# Redesigning a minibinder for a Spirosoma OmpA family protein

The target was an OmpA family protein from Spirosoma.

Target sequence: MLIAPKGEPTQLKSIRFAQSKPELLPESQAELDQLLAFMNGNPKAEIELAGHTDNQGNFEENVQLSRLRVEAVKEYLVRNGIAASRVTAKGYGPSRPIASNNHEETRRLNRRVEFTVTKE

Starting binder: EVEVEEFSDPPNLARVKSKDFLILLKQPTEDPDLLEVNIYKRKNGEFYFEENYEFKRSYYDVLIEALKNAGGTYEDAKKVVEEVKEEEEAEQ

Predicted starting complex, target first:
């Protein structure tokens, strides 16, 4: 069961994408369904889906990739009955790190998807 | 020539930009004493990552003031960041 206090980011740790692409991988299904259940169980809730990357590579491509990835998550929710107005998808690229980008073991933590309840 | 935007919204502290470079100053959420400086260079019209420097968070004001006075090339900005890093290391 997802527990998501308003205003605090909650990581979606099991959602996976194809390498360097916005396509959701099949192992994401269980957590996508948990998010869907959260939205259905909290019908007034609105969320922001936030995509993040590490600092490597092309800045503009990272912003776009992170946005397209969370748009794929939003599309899943909408296709399964969630009103589009309840979900905002934003790609932040590398601008909001949670850990150091100097070492792979911490840099990988920045490659993540989060959601934040913005209204309830 | 050098554009500086400062934010009061961690982890995103500042963005310093010219035609030639983009520098992001950030305070990672789980490492609040860390100031991370990501330097990108424009290549073929887009910014590509070149290097990352880490400072004590307390160096934000020194670094942002130095960058405001930097020249507009990647080499100018990198030199400024390296000089502030040397200053930090000398204080240890």
């Amino acid at each position: 069961m997802l527990i998501a206090p308003k205003g605090e980011p909650t990581q979606l740790k099991s959602i996976r994408f194809a390498q360097s692409k916005p396509e959701l991988l099949p192992e994401s299904q269980a957590e996508l369904d948990q998010l869907l259940a959260f939205m259905n169980g909290n019908p007034k809730a609105e969320i922001e889906l936030a995509g993040h990357t590490d600092n490597q590579g092309n800045f503009e491509e990272n912003v776009q990739l992170s946005r397209l990835r969370v748009e794929a998550v939003k599309e899943y929710l909408v296709r399964n009955g969630i009103a589009a107005s309840r979900v905002t998808a934003k790609g932040y690229g590398p601008s909001r790190p949670i850990a150091s980008n100097n070492h792979e073991e911490t840099r990988r933590l920045n490659r993540r998807v989060e959601f934040t309840v913005t209204k309830e | 020539e050098v554009e500086v935007e400062e934010f009061s919204d961690p982890p995103n502290l500042a963005r310093v930009k010219s035609k030639d470079f983009l520098i992001l100053l950030k305070q990672p959420t789980e490492d609040p004493d860390l100031l991370e400086v990501n330097i990108y260079k424009r290549k073929n019209g887009e910014f590509y990552f070149e290097e990352n420097y880490e400072f004590k968070r307390s160096y934000y004001d020194v670094l942002i003031e130095a960058l405001k006075n930097a020249g507009g090339t990647y080499e100018d900005a990198k030199k400024v960041v390296e000089e502030v890093k040397e200053e930090e290391e000398a204080e240890q």

All structures and outcomes here were computed, and none came from a binding measurement.

## The target's Pro94 to Asn102 loop

Binding after the first binder mutation, Glu54Leu, was predicted to be far weaker than for the starting design, our initial reference. The glutamate had hydrogen bonded to target Ser100 and Asn102, and without it the complex could not be modelled confidently. Leucine's side chain cannot form hydrogen bonds, which probably made it a poor partner for this polar patch.

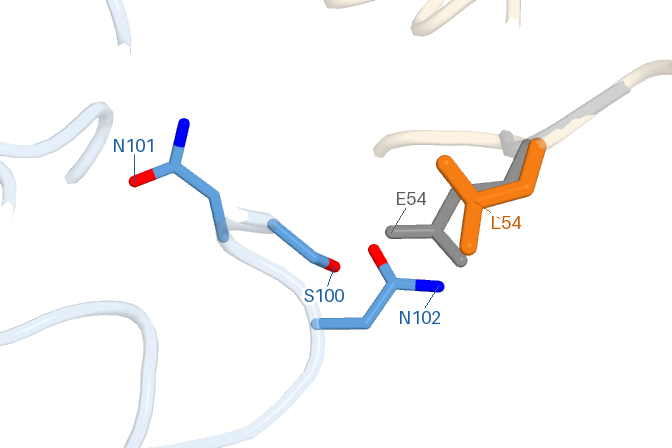
Glu54Leu beside target Ser100, Asn101 and Asn102, with the old side chain in gray, the new one in orange and target residues in blue. The close-ups each come from a single predicted structure, whose polar contacts are dashed; the text counts only contacts that most of the models share.

Lys26Phe, Tyr40Gln and Glu46His together were likely a large setback. Phe26 lay against target Pro97, Ala99 and Ser100 but lacked the lysine's hydrogen bond to the target's Pro94 backbone. Gln40 kept touching target Phe59 while losing the bond to the Asn55 backbone, and His46 only grazed target Asn58, formerly a hydrogen bond partner. Any of these losses could have contributed.

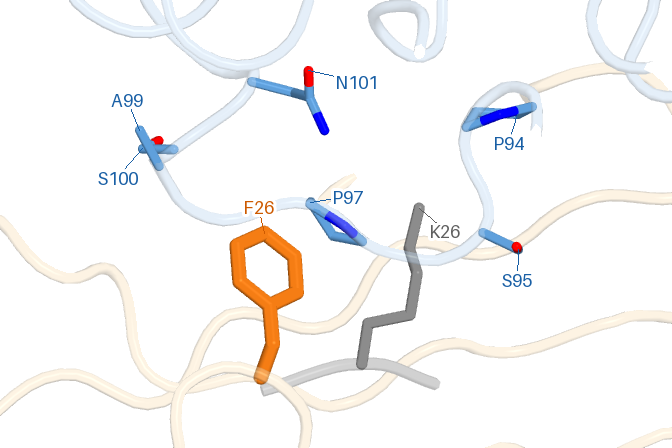
Lys26Phe with target Pro94, Ser95, Pro97 and Ala99 to Asn101.

The Glu36Pro design was predicted to associate far less readily than the reference. Glu36 had hydrogen bonded to target Asn101, including its backbone, and the mutant had no dependable binding pose. Proline removes the carboxylate and also fits poorly within a strand, so it may have disturbed the binder's own sheet.

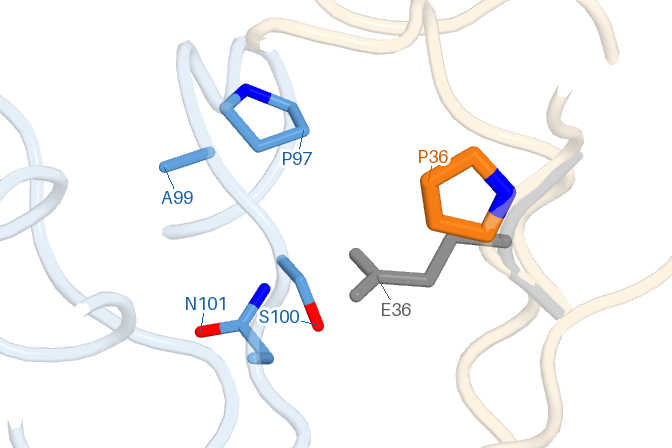
Glu36Pro, laid onto the reference pose, near target Pro97 and Ala99 to Asn101.

## The binder's sheet and the target's Asn55 to Glu61 stretch

Predicted binding after Tyr48Trp was stronger, and this design became the reference. On the binder's fifth strand, the tyrosine had touched and hydrogen bonded to target Asn58. Tryptophan gave up that bond but covered both target Gly57 and Asn58. Glycine leaves the backbone accessible, and a broad, flat ring lying over it plausibly outweighed the lost bond.

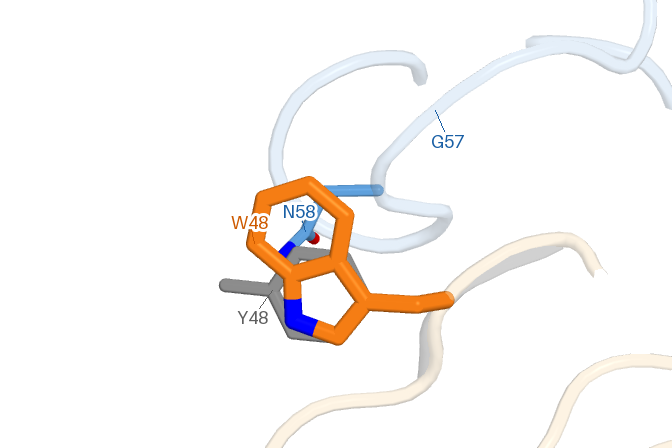
Tyr48Trp with target Gly57 and Asn58.

Combining Lys26Met, Tyr40Phe and Phe47Val was likely a setback. Met26 shifted from target Ser95 and Pro97 toward Ile98 and Ala99. Phe40 lacked the hydroxyl that had bonded to the target's Asn55 backbone, while Val47 preserved the backbone pairing with target Phe59. Farther away, binder Asp9 lost its salt bridge to target Arg96, so the cost may have been spread across the interface.

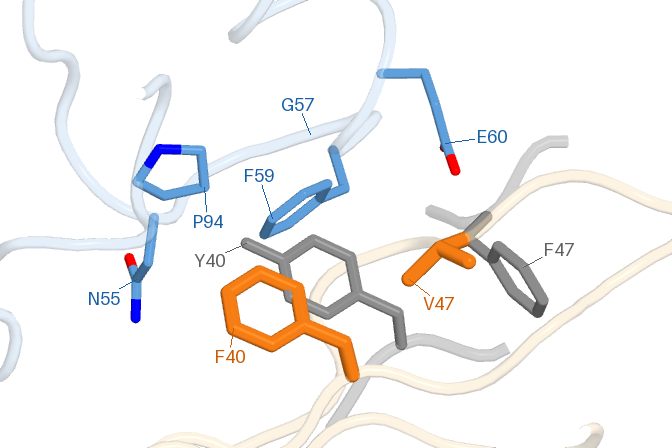
Phe47Val and Tyr40Phe with target Asn55, Gly57, Phe59, Glu60 and Pro94.

With Asn12Tyr, Asn38Tyr and Trp48His, the binder was expected to associate far less readily. Asn12 had only brushed target Ser95 and Arg96, Asn38 had rested against target Asn55, and Trp48 had covered target Gly57 and Asn58. No reliable complex emerged to show whether the added bulk or the smaller ring at 48 mattered more.

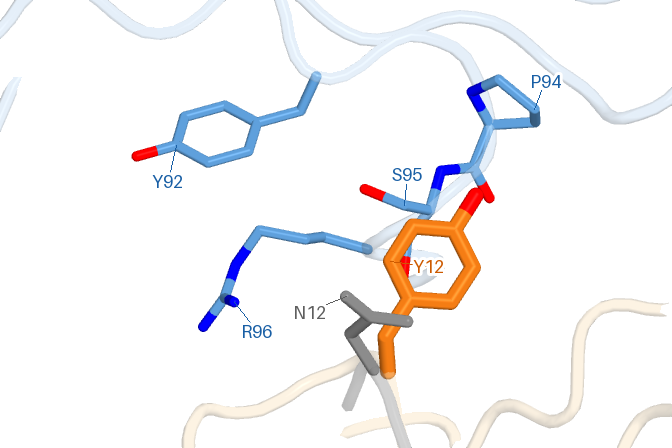
Asn12Tyr, laid onto the reference pose, near target Tyr92 and Pro94 to Arg96.

Binding after Pro28Arg, Glu30Lys and Phe49Tyr was computed to be much weaker. Tyr49 kept the phenylalanine's contacts and added a hydrogen bond to target Asn55. However, Arg28 no longer touched target Pro97, and Lys30 lost the backbone pairing with target Ile98. Replacing a rigid proline while adding positive charge may have unsettled this binder loop.

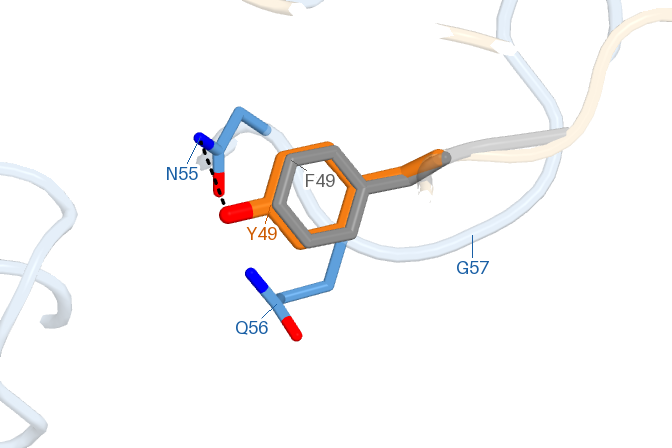
Phe49Tyr with target Asn55, Gln56 and Gly57.

Leu34His, Phe49Val and Asn52His were likely a major step back. Leu34 had leaned on target Ser100, Phe49 had spanned target Asn55 to Gly57, and Asn52 had hydrogen bonded to target Asn102. The new design had no convincing pose. Valine offers much less surface than phenylalanine, though its effect could not be separated from that of the histidines.

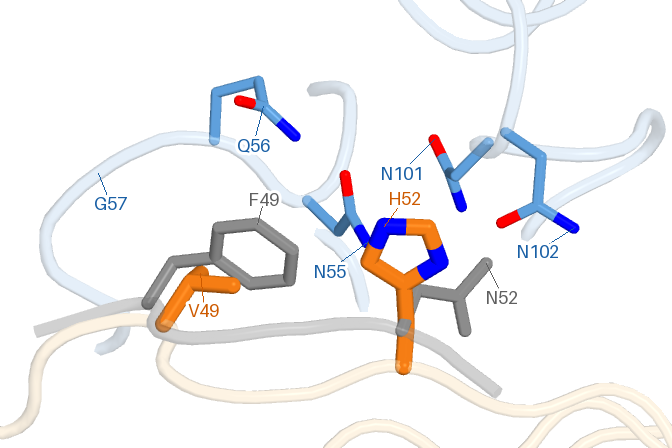
Phe49Val and Asn52His with target Asn55 to Gly57, Asn101 and Asn102.

The design carrying Lys26Ala, Pro28Asp and Trp48His was predicted to engage the target far less readily. Ala26 retained target Pro97 but lost Ser95, and Asp28 exchanged the proline's contacts with target Pro97 to Ala99 for Ser100. His48 hydrogen bonded to target Asn58 but left Gly57 uncovered. Reduced nonpolar contact on both target loops was a plausible cause.

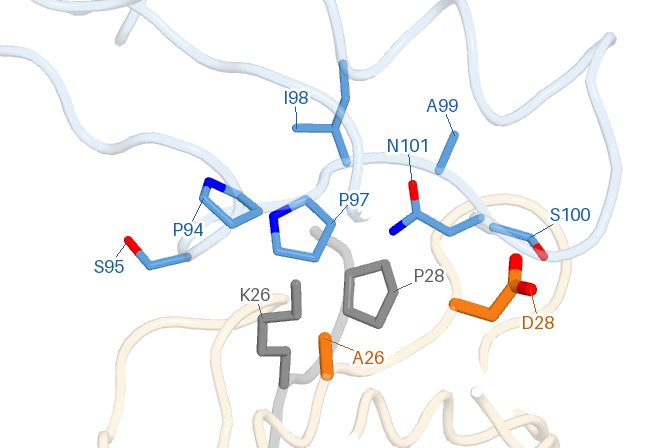
Lys26Ala and Pro28Asp with target Pro94, Ser95 and Pro97 to Asn101.

Modelled binding after Leu22Ile, Tyr40Phe and Trp48Tyr was far weaker. Leu22 and Tyr40 had both nestled against target Phe59, and no trustworthy pose remained. Each swap looked conservative, but together they reshaped that nonpolar contact, removed the hydroxyl that bonded to target Asn55 and undid the earlier gain at 48.

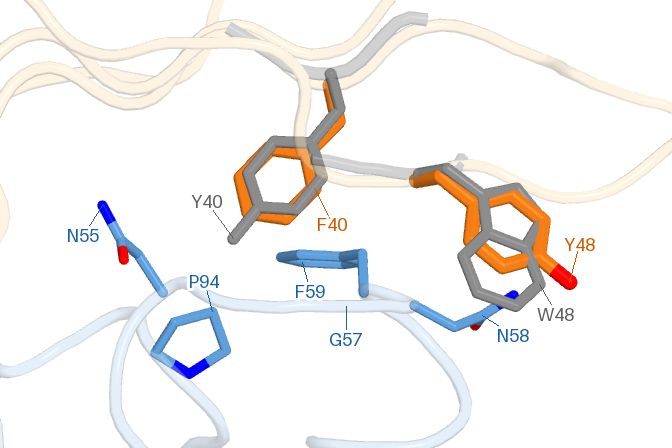
Tyr40Phe and Trp48Tyr with target Asn55, Gly57 to Phe59 and Pro94.

## The binder loop beside target Arg96

Pro11Gln alone was likely a setback. The proline had sat against target Arg96 and Pro97. Glutamine stayed against Arg96 and replaced the packing on Pro97 with a hydrogen bond to its backbone. In this setting, that bond apparently did not make up for the proline's fit or rigidity.

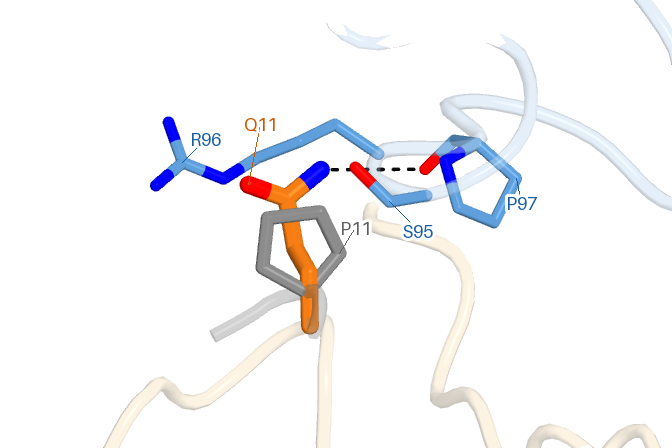
Pro11Gln with target Ser95, Arg96 and Pro97.

The design combining Pro11Gln, Asn12Leu and Asn52Tyr was predicted to associate more readily, and it became the reference. Gln11 now hydrogen bonded to the backbone of both target Arg96 and Pro97, and Leu12 settled against target Ser95, which the asparagine had hardly reached. Tyr52 traded a hydrogen bond to target Asn102 for one to Ser100 and lay across Asn101 and Asn102. Since Gln11 had fared worse alone, the gain presumably needed one or both of its companions.

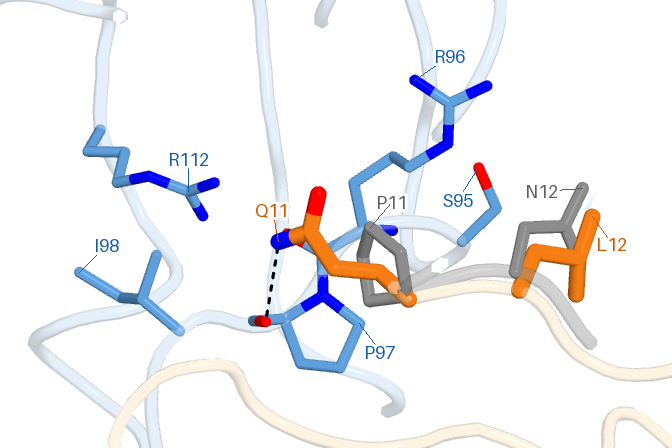
Pro11Gln and Asn12Leu with target Ser95 to Ile98 and Arg112.

## Around the target's asparagines and Ile98

Binding after Glu36Lys, Glu46Tyr and Phe49Gln was predicted to be far weaker. Glu36 had bonded to target Asn101, Glu46 had bonded to target Asn58, and Phe49 had lain over target Asn55 and Gln56. The mutant could not be placed with confidence. Removing the charge at 46 might have eased repulsion from target Glu60 and Glu61, but reversing the charge at 36 or losing the ring at 49 may have cost more.

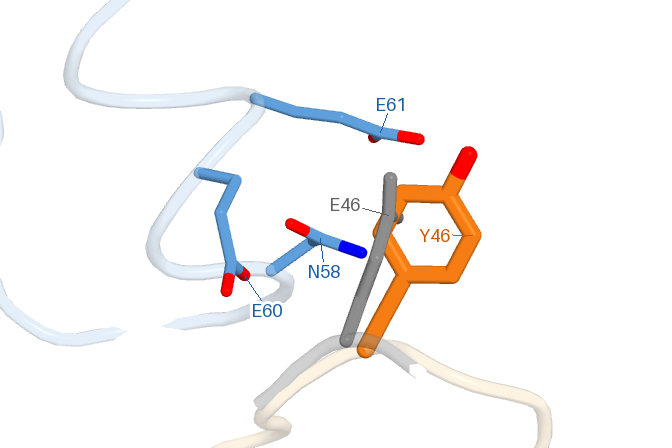
Glu46Tyr, laid onto the reference pose, near target Asn58, Glu60 and Glu61.

Lys26Trp, Pro28Trp and Glu36Ala were likely a large setback. Trp28 extended the proline's contacts to target Ser100 and bonded to the Pro97 backbone, but Trp26 lost the bond to target Pro94. Ala36 no longer held target Asn101, and binder Gln11 let go of target Arg96. The large rings apparently could not compensate for the missing polar contacts.

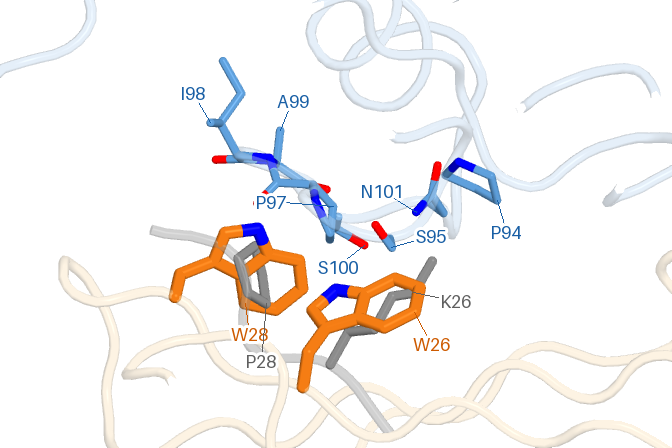
Pro28Trp and Lys26Trp with target Pro94, Ser95 and Pro97 to Asn101.

The Glu30Asn design was expected to associate about as readily as the reference and was not carried forward. Asparagine kept both the packing and the backbone pairing with target Ile98, and added a hydrogen bond to that residue's backbone. This suggested that main-chain placement mattered more here than a negative charge.

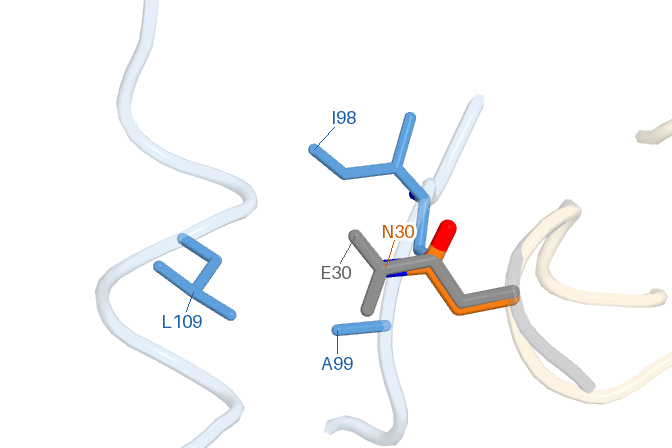
Glu30Asn with target Ile98, Ala99 and Leu109.

Computed binding after Asp9Gln, Asn38Tyr and Trp48Tyr was much weaker. The mutations removed a salt bridge to target Arg96, an amide that hydrogen bonded to target Asn55, and the broad ring over target Gly57. As with the earlier design containing Tyr38, the pose was unreliable. Crowding near Asn55 was possible, but both designs had also lost Trp48.

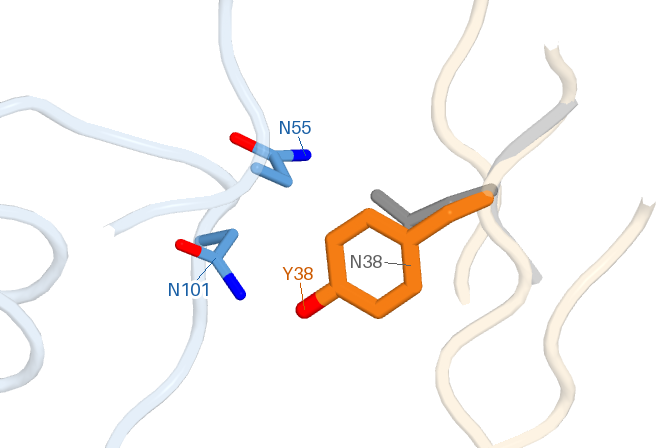
Asn38Tyr, laid onto the reference pose, near target Asn55 and Asn101.

Lys26Thr, Thr29Ser and Glu51Asp were likely an improvement, and this design became the reference. Thr26 touched only target Pro97, giving up the lysine's contacts with Pro94 and Ser95. Ser29 kept the backbone pairing with target Pro97, and position 51 had no lasting target contact before or after. Binder Tyr52 gained a bond to the target's Asn101 backbone, but the contacts did not clearly explain the result. Threonine's preference for strands may have helped.

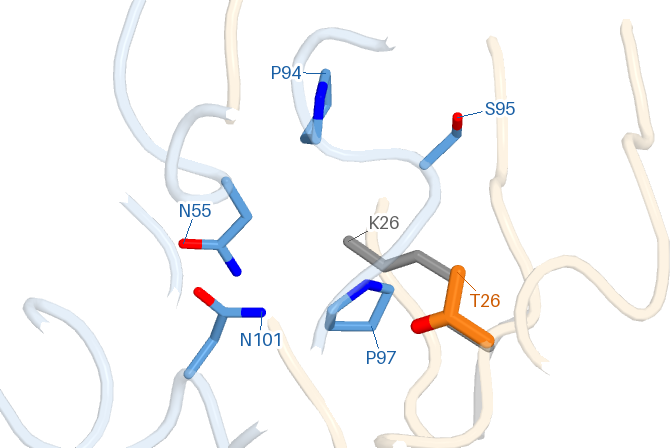
Lys26Thr with target Asn55, Pro94, Ser95, Pro97 and Asn101.

With Asp9Tyr, Glu46Ala and Tyr52Leu, the binder was predicted to associate about as readily, so the reference stayed. Tyr9 lost the salt bridge to target Arg96. Ala46 shed both the bond to target Asn58 and the like-charge pairing with target Glu61. Leu52 still lay against target Asn101 and Asn102 without the tyrosine's hydrogen bonds, while binder Glu36 picked up a bond to target Ser100. Either the lost contacts mattered little or the changes offset one another.

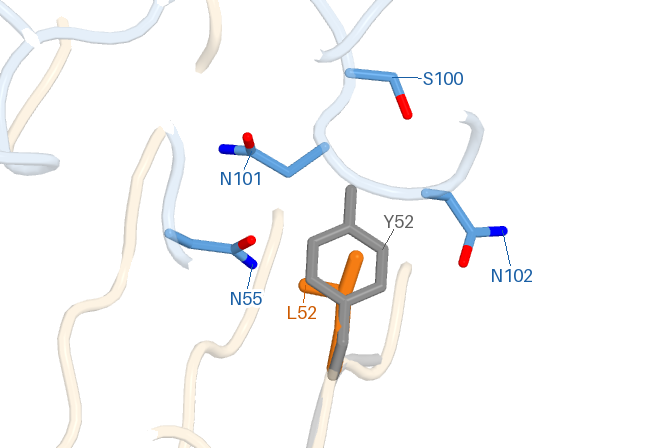
Tyr52Leu with target Asn55 and Ser100 to Asn102.

## What this target wants from a binder

The best design carried Pro11Gln, Asn12Leu, Lys26Thr, Thr29Ser, Tyr48Trp, Glu51Asp and Asn52Tyr. It was predicted to bind far better than the starting design, with a confidently modelled interface.

Final binder: EVEVEEFSDPQLLARVKSKDFLILLTQPSEDPDLLEVNIYKRKNGEFWFEDYYEFKRSYYDVLIEALKNAGGTYEDAKKVVEEVKEEEEAEQ

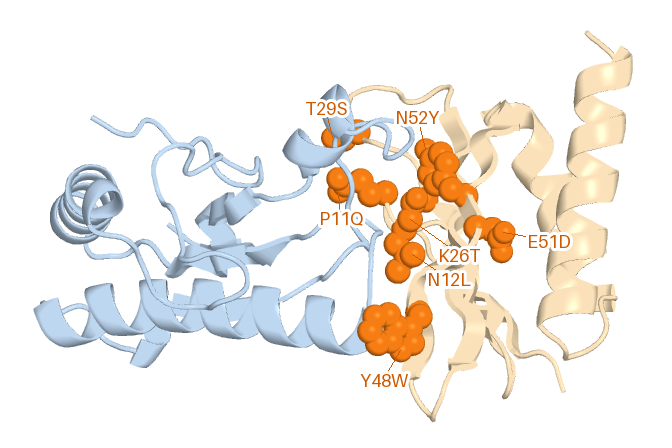
The final complex, with the target in pale blue, the binder in pale orange and side chains that differ from the start as orange spheres.

The predictions favor a binder that holds two stretches of the target, partly through their backbones. Along target Asn55 to Phe59, they favor tryptophan at binder position 48, the only mutation that helped on its own, with the main chain at 47 and 49 paired to the target. The best design also kept Phe49 over this loop, Asn38 and Tyr40 bonded to target Asn55, and Leu22 and Leu24 against target Phe59, though none of these was tested individually.

Along target Ser95 to Asn102, the predictions favor glutamates at binder positions 36 and 54 to bond with the target's serine and asparagines. They also favor keeping Pro28 and the backbone pairing at 29 and 30, where either glutamate or asparagine served at 30. Gln11, Leu12 and Tyr52 were supported as a group, as were Thr26, Ser29 and Asp51. Binder positions 9, 46 and 52 appeared more forgiving, at least when changed together.

The clearest things to avoid, by these predictions, are leucine at 54, proline at 36 and glutamine at 11 without its accompanying mutations. Large rings at 26 or 38, smaller rings at 48 and any replacement of Pro28 also look risky, although those designs all carried other mutations.